The binder, a nanobody, covered a surface of the MmcQ/YjbR family DNA-binding protein from Proteiniclasticum sp. QWL-01 that was built largely from loops and adjoining strands, with aromatic side chains lying among lysines. Nothing was tested at the bench: all structures and all effects on binding were computed.

Target sequence: MAIHKSDQFSQRIRDVIEADWSVRPDRPWPDQPRYEVFRHQLSGKWFGVMMVIAGDKIGLAGPDPAAILNLKGDPLQISFLLCQPGFRPAWHMNKKHWFTVLLDGTVGIEPIRELIRISHGLTE

Starting nanobody sequence: QVQLVESGGGLVQAGGSLRLSCAASRSISRAMSMGWYRQAPGKQRELVADIEFDGDTNYADSVKGRFTIARDNAKNTAYLQMNSLKPEDTAVYYCNADFLVGNGPELWGQGTQVTVSS

The two are predicted to dock like this:
């Protein structure tokens, strides 16, 4: 199933974030346990939000669960990313400065790692 | 059933101030982000300001230094303080919010008119 592959991919992303930035996710909303936030230790600002949502909410076929990661970017970068497979307008976040990447393998780990680096830098 | 309610719009002279409020019509779960957009007749709706749950803010260049957004997370209410208003700020101002109510879409208010006379 796609969600099982996405769970493994999501864990790889968490591992990358911990390895590169020493950040583990937290869950600031007890009523939304599938929402995980990656934040700067000192400022508390968010640089990533990982979620599992119904796939049809972000334009996928059917309601099967889809894992996503919201990241911050500059508006020009976002406009280019939205033209590529695996990217969507931000779910639940400001669409001008945030975007969604699908965690289903469409976008590889290393491109996502670079996008996280950019988001981390924009939010310090 | 759940709606966003804007208040505080009106007619004001250039250089004046207004404070807009936006609240959910009933108490619901927390909003991830709240913000204000505006639309003048014949123009596209544009972002004015937004504020995320963590307090991070963003402003359109045309309003930086003049407008201030704030939120009260306990009440799911956003406020937009508009100072040094100019005739070009004349528009219908729409509140926007993304609530954590299942996987539902973002919500929009009905809009409140702001008119700045010279």
């Amino acid at each position: 199933m796609a969600i099982h592959k996405s769970d493994q991919f999501s864990q790889r992303i968490r591992d990358v974030i911990e390895a590169d930035w020493s950040v583990r996710p937290d869950r600031p909303w007890p009523d939304q346990p599938r929402y995980e936030v990656f934040r700067h230790q000192l400022s508390g600002k968010w640089f990533g939000v990982m979620m599992v949502i119904a796939g049809d909410k972000i334009g996928l076929a059917g309601p099967d669960p889809a894992a996503i990661l919201n990241l911050k970017g500059d508006p020009l970068q976002i406009s280019f990313l939205l033209c590529q497979p695996g990217f969507r307008p931000a779910w639940h976040m400001n669409k001008k400065h945030w975007f969604t990447v699908l965690l289903d393998g469409t976008v590889g780990i290393e491109p996502i790692r670079e996008l996280i680096r950019i988001s981390h830098g924009l939010t310090e | 059933q759940v709606q966003l309610v804007e208040s505080g719009g009106g007619l004001v002279q250039a250089g004046g101030s207004l404070r807009l409020s936006c609240a959910a019509s009933r108490s619901i779960s927390r909003a991830m982000s709240m913000g204000w957009y505006r639309q003048a007749p014949g123009k596209q709706r544009e972002l004015v300001a937004d504020i995320e749950f963590d307090g991070d803010t963003n402003y359109a260049d045309s309003v930086k230094g003049r407008f201030t957004i704030a939120r009260d997370n306990a009440k799911n209410t956003a406020y937009l303080q508009m100072n040094s208003l100019k005739p070009e700020d004349t528009a219908v101002y729409y509140c926007n919010a993304d609530f954590l109510v299942g996987n539902g879409p973002e919500l929009w208010g009905q809009g409140t008119q702001v008119t700045v006379s010279s």

Residues were numbered sequentially along each chain, without an antibody numbering scheme. In the starting model, the binder's Met32 (CDR1), Phe53 (CDR2) and Leu100 (CDR3) gathered around target Trp29, and between them also reached Tyr35, Trp46, His92 and Met93. Polar CDR2 side chains met target Lys45, Lys72, Asn94 and His97, while binder Arg30 and Glu106 formed salt bridges with target Asp31 and Lys95, respectively. Each candidate was made from, and compared with, the best design so far, called the parent.

The first candidate changed Asp56 to Trp in CDR2, which lowered predicted affinity relative to the parent. Asp56 had formed salt bridges with target Lys45 and Lys72, whereas the mutant could not be placed on the target with confidence. A bulky, neutral indole cannot pair with lysine as a carboxylate does, so lost charge complementarity was a plausible cause. The starting design remained the parent.

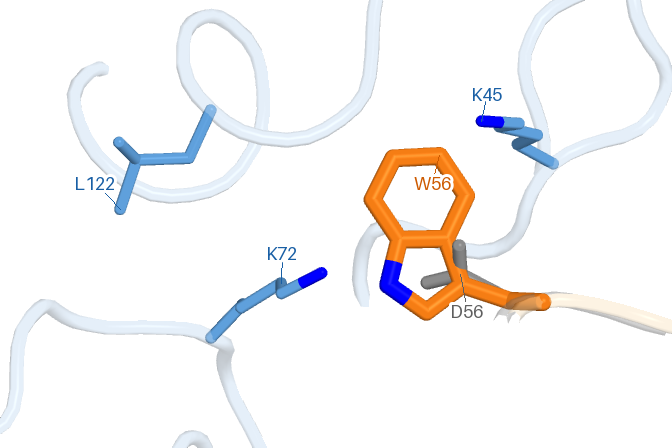
Asp56 to Trp, laid onto the parent's pose near target Lys45, Lys72 and Leu122, with the old side chain in gray, the new one in orange and target residues in blue. Each close-up shows one of several predicted models, with close polar atoms joined by dashes; the discussion ignores those that don't recur across predictions.

Following Phe53 to Arg and Asn58 to Asp, both in CDR2, the modelled complex showed impaired binding. Phe53 had rested against target Trp29 and Trp46, and Asn58 had lain against target His97 and hydrogen-bonded to it. No reliable binding mode emerged for the double mutant. Putting a charge in place of a ring that met tryptophans may have been costly, but the two effects could not be separated, and neither mutation was kept.

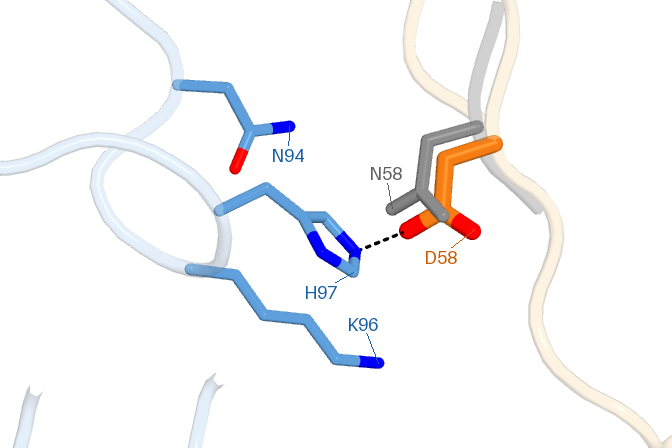
Asn58 to Asp, shown with target Asn94, Lys96 and His97.

With Asp56 changed to Leu, the target was predicted to be bound less well than by the parent. The salt bridges to target Lys45 and Lys72 were no longer possible, and the binder's placement was again uncertain. Leucine is much closer to aspartate in size than tryptophan is, which pointed to the missing carboxylate, more than bulk, as the shared problem. Asp56 was retained.

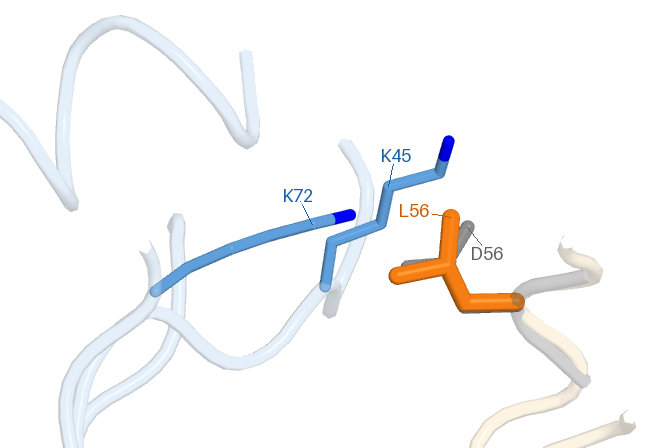
Asp56 to Leu, laid onto the parent's pose beside target Lys45 and Lys72.

The next candidate combined Glu52 to Leu in CDR2 with Leu100 to Pro in CDR3, and the prediction was for stronger binding. Glu52 had contacted target Asn94 and hydrogen-bonded to its backbone; Leu52 instead settled against Met93 and Trp98, nonpolar partners well suited to it. Pro100 kept the contacts with target Trp29 and Tyr35, gave up His92 and added a backbone hydrogen bond to Gln32. Proline may also have stiffened the loop.

Elsewhere, binder Arg30 gained a backbone hydrogen bond to target Trp29, Ser33 bonded to the backbone of target His92, and Asp54 met target Lys45, which lost its salt bridge to Asp56. This comparison did not apportion the gain between the mutations, and both passed into the new parent.

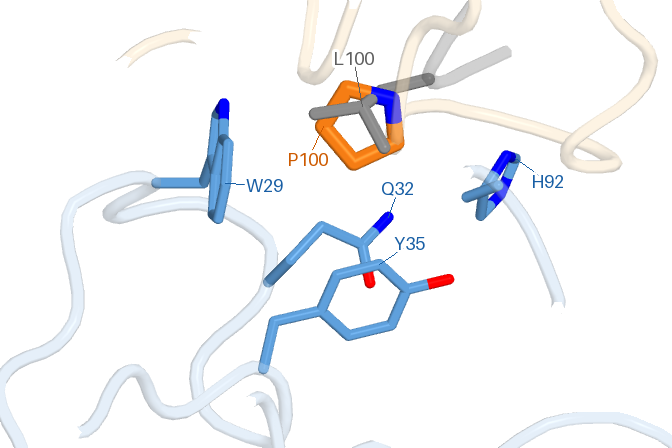
Leu100 to Pro, shown with target Trp29, Gln32, Tyr35 and His92.

Against that baseline, Met32 to Leu in CDR1, with Asp98 to Asn and Val101 to Leu in CDR3, greatly raised predicted affinity. Like the methionine, Leu32 nestled among target Trp29, Tyr35 and Trp46, but it reached Met93 in place of His92. Asn98 stayed against target His92, now without a charge. Val101 had only grazed target Asp31 and Gln32, whereas Leu101 made a backbone hydrogen bond to Tyr35.

Binder Leu47 and Phe53 also gained contacts with target Asn94 and Trp29, respectively, and Asn58 bonded to target Lys72, although Asp54 left Lys45. A less flexible hydrophobe among the aromatic rings and a better seated CDR3 could both have contributed. No single mutation could be credited, and all three were carried forward.

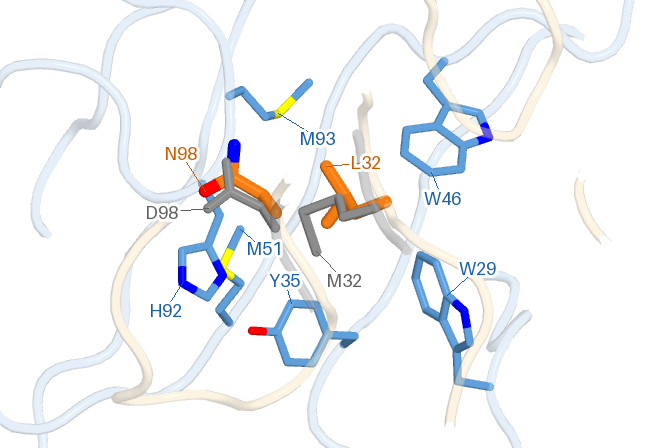
Met32 to Leu and Asp98 to Asn, shown with target Trp29, Tyr35, Trp46, Met51, His92 and Met93.

After Leu52 was returned to Glu, the complex showed severely impaired binding in the model. Where the leucine had packed against target Met93 and Trp98, the glutamate only brushed these residues and Asn94. Binder Arg30 gained contact with target Trp29, but the Leu47 contact with Asn94 and the hydrogen bonds from Asn58 to Lys72 and from Leu101 to Tyr35 disappeared. This single reversion showed that Leu52 mattered in its own right in this parent, probably because a carboxylate is poorly accommodated beside nonpolar side chains. Leu52 stayed.

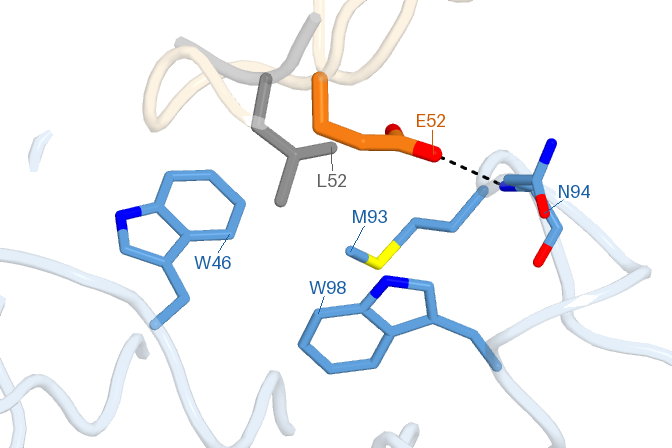
Leu52 to Glu, shown with target Trp46, Met93, Asn94 and Trp98.

With Leu32 changed to Tyr, Gly102 to Pro and Asn103 to Gly, the target was expected to be bound far worse than by the parent. Leu32 had occupied the cluster of target Trp29, Tyr35, Trp46 and Met93. In CDR3, the Gly102 backbone had hydrogen-bonded to target Tyr35 and Trp91, while Asn103 had lain against Ala54 and Lys57 and bonded to the Ala54 backbone. The candidate had no dependable pose and was discarded. Tyrosine may have crowded the cluster, proline restricts the backbone and lacks an amide hydrogen, and glycine removed the asparagine side chain; any of these could have been responsible.

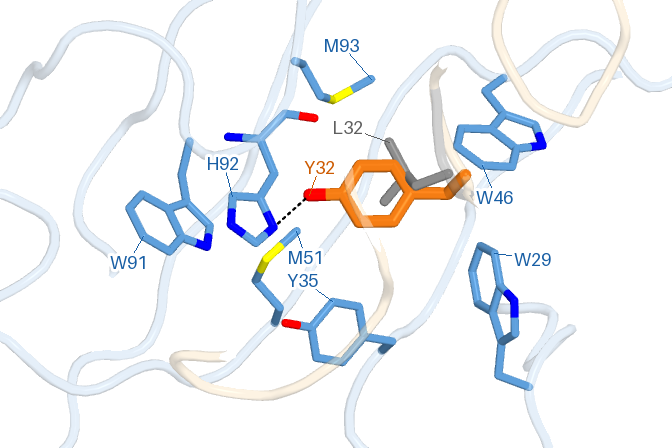
Leu32 to Tyr, shown with target Trp29, Tyr35, Trp46, Met51, Trp91, His92 and Met93.

Changing Asn103 alone to Lys was predicted to make binding much weaker. The asparagine's hydrogen bond to the target Ala54 backbone and its packing against Ala54 and Lys57 gave way to an unresolved binding mode. A short, neutral amide appeared to suit this site, whereas a longer, cationic side chain would have risked repulsion from target Lys57. The parent was unchanged.

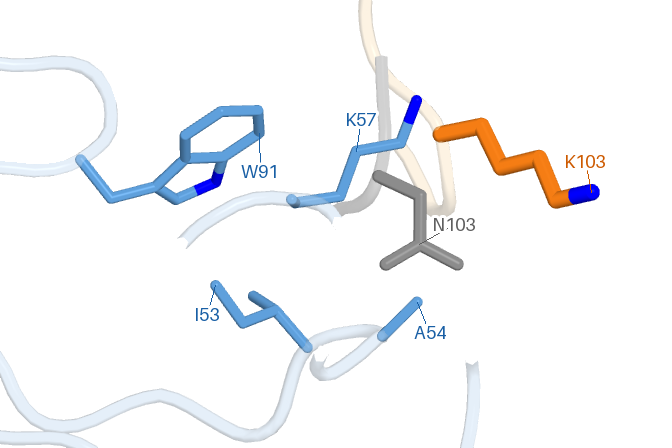
Asn103 to Lys, shown with target Ile53, Ala54, Lys57 and Trp91.

Relative to the parent, Asn98 to Tyr with Gly102 to Asn sharply lowered computed affinity. Tyr98 extended the contact with target His92 to Met93, and Asp54 regained target Lys45. Asn102, however, merely skimmed target Gln32, without the glycine's backbone bonds to Tyr35 and Trp91. Hydrogen bonds from binder Ser33 and Phe99 to target His92, and from Leu101 to Tyr35, were also lost. The added packing seemed not to offset a disturbed hydrogen-bond network, although either mutation could have caused the disturbance. Both were dropped.

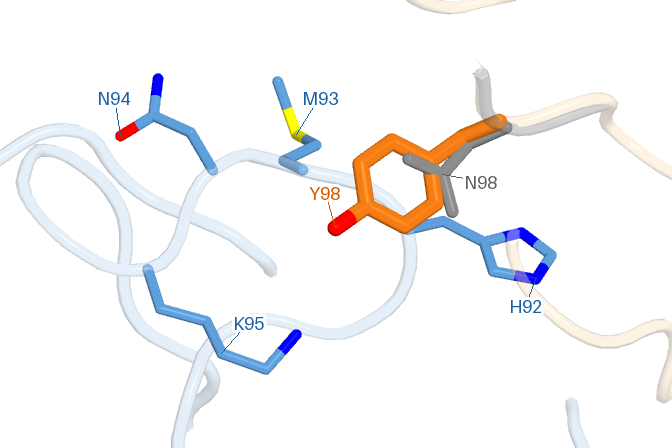
Asn98 to Tyr, shown with target His92, Met93, Asn94 and Lys95.

Following Asp56 to Gly, Phe99 to Tyr and Gly102 to Arg, the predicted complex showed impaired binding. Gly56 could not keep the salt bridge to target Lys72 and only approached Lys45, which Asp54 now contacted. Tyr99 preserved the backbone hydrogen bond that Phe99 had made to target His92. Arg102 lost the backbone bonds to target Tyr35 and Trp91 and scarcely reached Gln32, while its neighbors Asn103 and Gly104 let go of target Ala54 and His92, respectively. The contacts made positions 56 and 102 the likelier sources of the decline, and the candidate was not adopted.

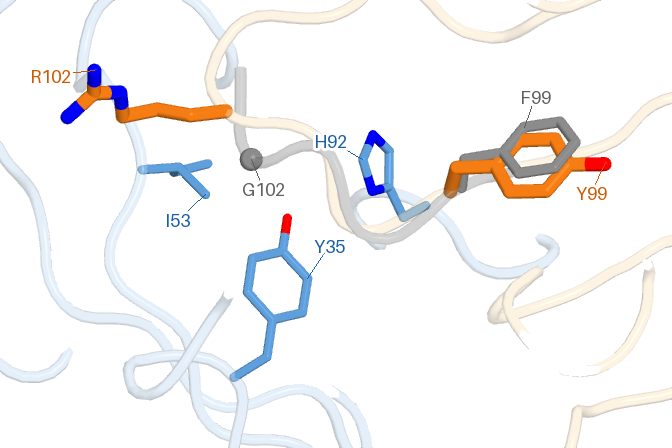
Gly102 to Arg and Phe99 to Tyr, shown with target Tyr35, Ile53 and His92.

When Gly102 alone was changed to Asp, the model had the target bound less well than by the parent. The backbone bonds to target Tyr35 and Trp91 were replaced by glancing contacts with Gln32, Tyr35, Val52, Ile53 and Ala54. Binder Asn103 no longer packed against target Ala54, nor Leu47 against Asn94. Asn58 moved from target Lys72 to Asn94 and His97, and binder Asp61 gained a salt bridge to target Lys96, but these did not compensate. Since rigid, neutral, basic and acidic replacements had all accompanied weaker predictions, the loop probably needed the small size or backbone freedom of glycine to lie close to the target. Gly102 was kept.

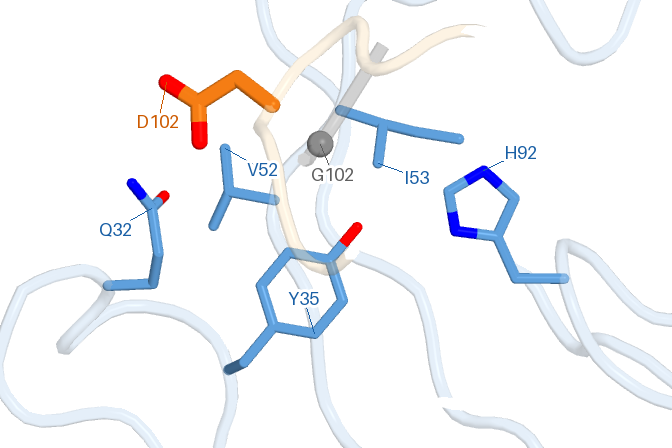
Gly102 to Asp, shown with target Gln32, Tyr35, Val52, Ile53 and His92.

Leu32 to Asn, as a single mutation, was predicted to weaken binding greatly. Leucine had packed against target Trp29, Tyr35, Trp46 and Met93, and with asparagine the binder found no trustworthy position. The two side chains are similar in size, so the likely cost was that of burying a polar amide in a hydrophobic site. The parent stood.

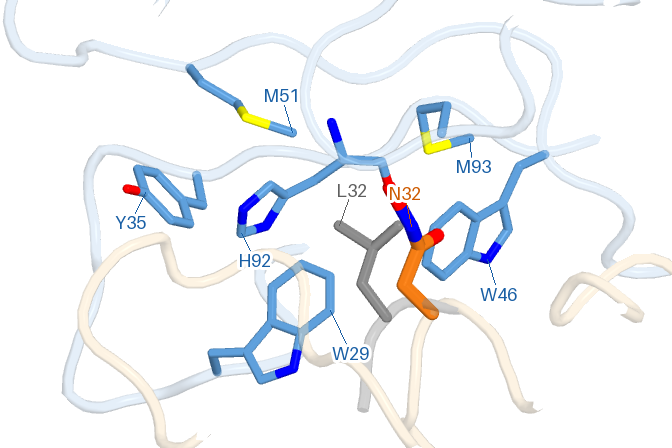
Leu32 to Asn, shown with target Trp29, Tyr35, Trp46, Met51, His92 and Met93.

With the parent as the baseline, Arg30 to Glu in CDR1 lowered predicted affinity. The backbone hydrogen bond to target Trp29 survived, and binder Glu106 even gained packing and a hydrogen bond at target His92, so the contacts did not explain the result. An unfavorable charge near target Asp31, the arginine's partner in the starting model, was one possibility. Arg30 was retained.

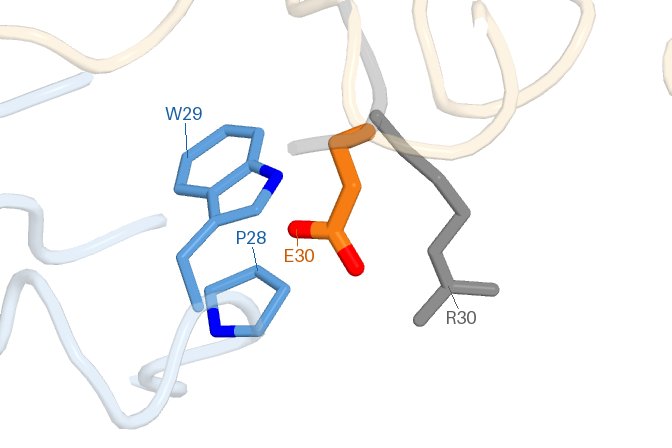
Arg30 to Glu, shown with target Pro28 and Trp29.

After Ala31 to Ser and Leu32 to Gln, both in CDR1, the complex showed much poorer computed binding. Ala31 had made only marginal contact with target Trp29, whereas Leu32 had been seated among Trp29, Tyr35, Trp46 and Met93. The candidate could not be confidently positioned and was set aside. The result echoed that of asparagine at position 32 and suggested the same intolerance of polar groups, though a contribution from Ser31 was not excluded.

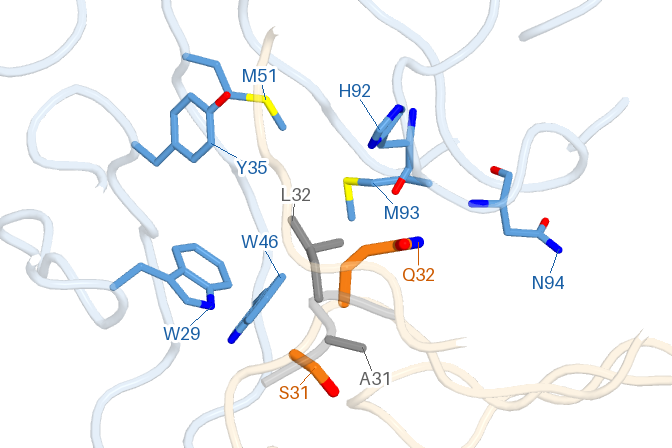
Leu32 to Gln and Ala31 to Ser, shown with target Trp29, Tyr35, Trp46, Met51, His92, Met93 and Asn94.

With Pro105 changed to Val in CDR3, the target was predicted to be bound better than by the parent. Pro105 had made no persistent target contact, and Val105 only brushed target His92. Elsewhere, Asn98 gained a hydrogen bond to His92, Leu52 reached target Trp46, and Asn58 traded its bond to target Lys72 for packing against Asn94. Binder Leu32 and Leu47 lost contact with target Tyr35 and Asn94, respectively. The benefit was probably indirect, with removal of the proline ring allowing CDR3 to settle differently. This candidate became the parent.

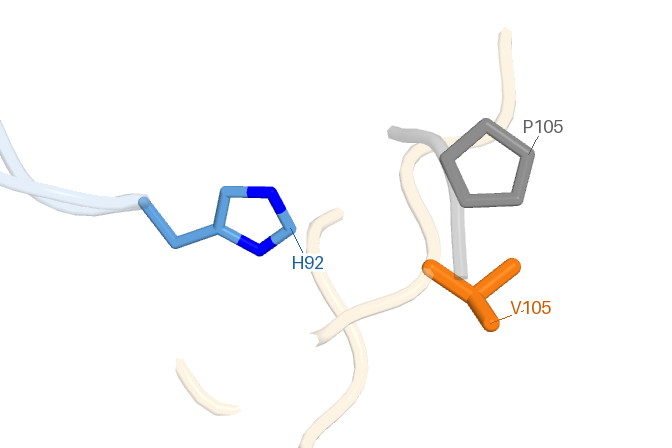
Pro105 to Val, with the previous binder laid onto the new pose beside target His92.

That design was the best overall. It carried Met32 to Leu, Glu52 to Leu, Asp98 to Asn, Leu100 to Pro, Val101 to Leu and Pro105 to Val, had a confidently modelled interface, and was predicted to bind far better than the starting nanobody.

Final nanobody sequence: QVQLVESGGGLVQAGGSLRLSCAASRSISRALSMGWYRQAPGKQRELVADILFDGDTNYADSVKGRFTIARDNAKNTAYLQMNSLKPEDTAVYYCNANFPLGNGVELWGQGTQVTVSS

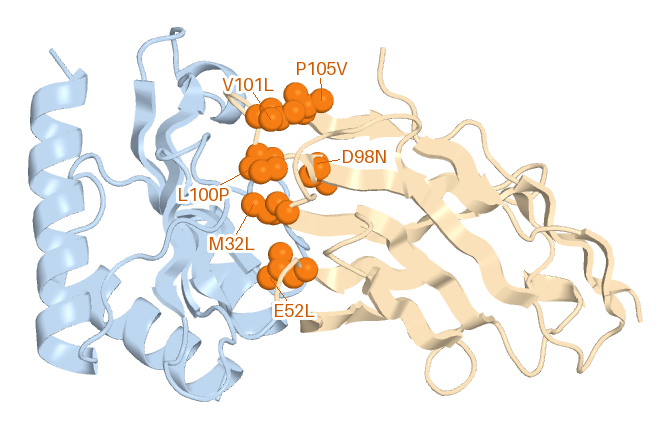
The whole final complex, with the target in pale blue, the binder in pale orange and side chains that differ from the start as orange spheres.

Taken together, the predictions favored a hydrophobic core bordered by specific polar contacts. Binder Leu32 and Leu52 covered target Trp29, Trp46, Met93 and Trp98, supported by Phe53 against Pro28, Trp29 and Trp46 and by Pro100 against Trp29 and Tyr35. At the border, the models favored an acidic residue at binder position 56 facing target Lys72, and arginine over glutamate at position 30. In CDR3 they favored glycine at 102, with its backbone bonded to target Gln32 and Tyr35, a short amide at 103 against the Ala54 backbone, and valine over proline at 105. Asn98 against target His92 and Leu101 against Gln32 belonged to the best design, but their individual worth was not isolated. The changes to avoid, on these predictions, were polar or charged side chains at binder positions 32 and 52, loss of the carboxylate at 56, any side chain at 102, and lysine at 103 beside target Lys57.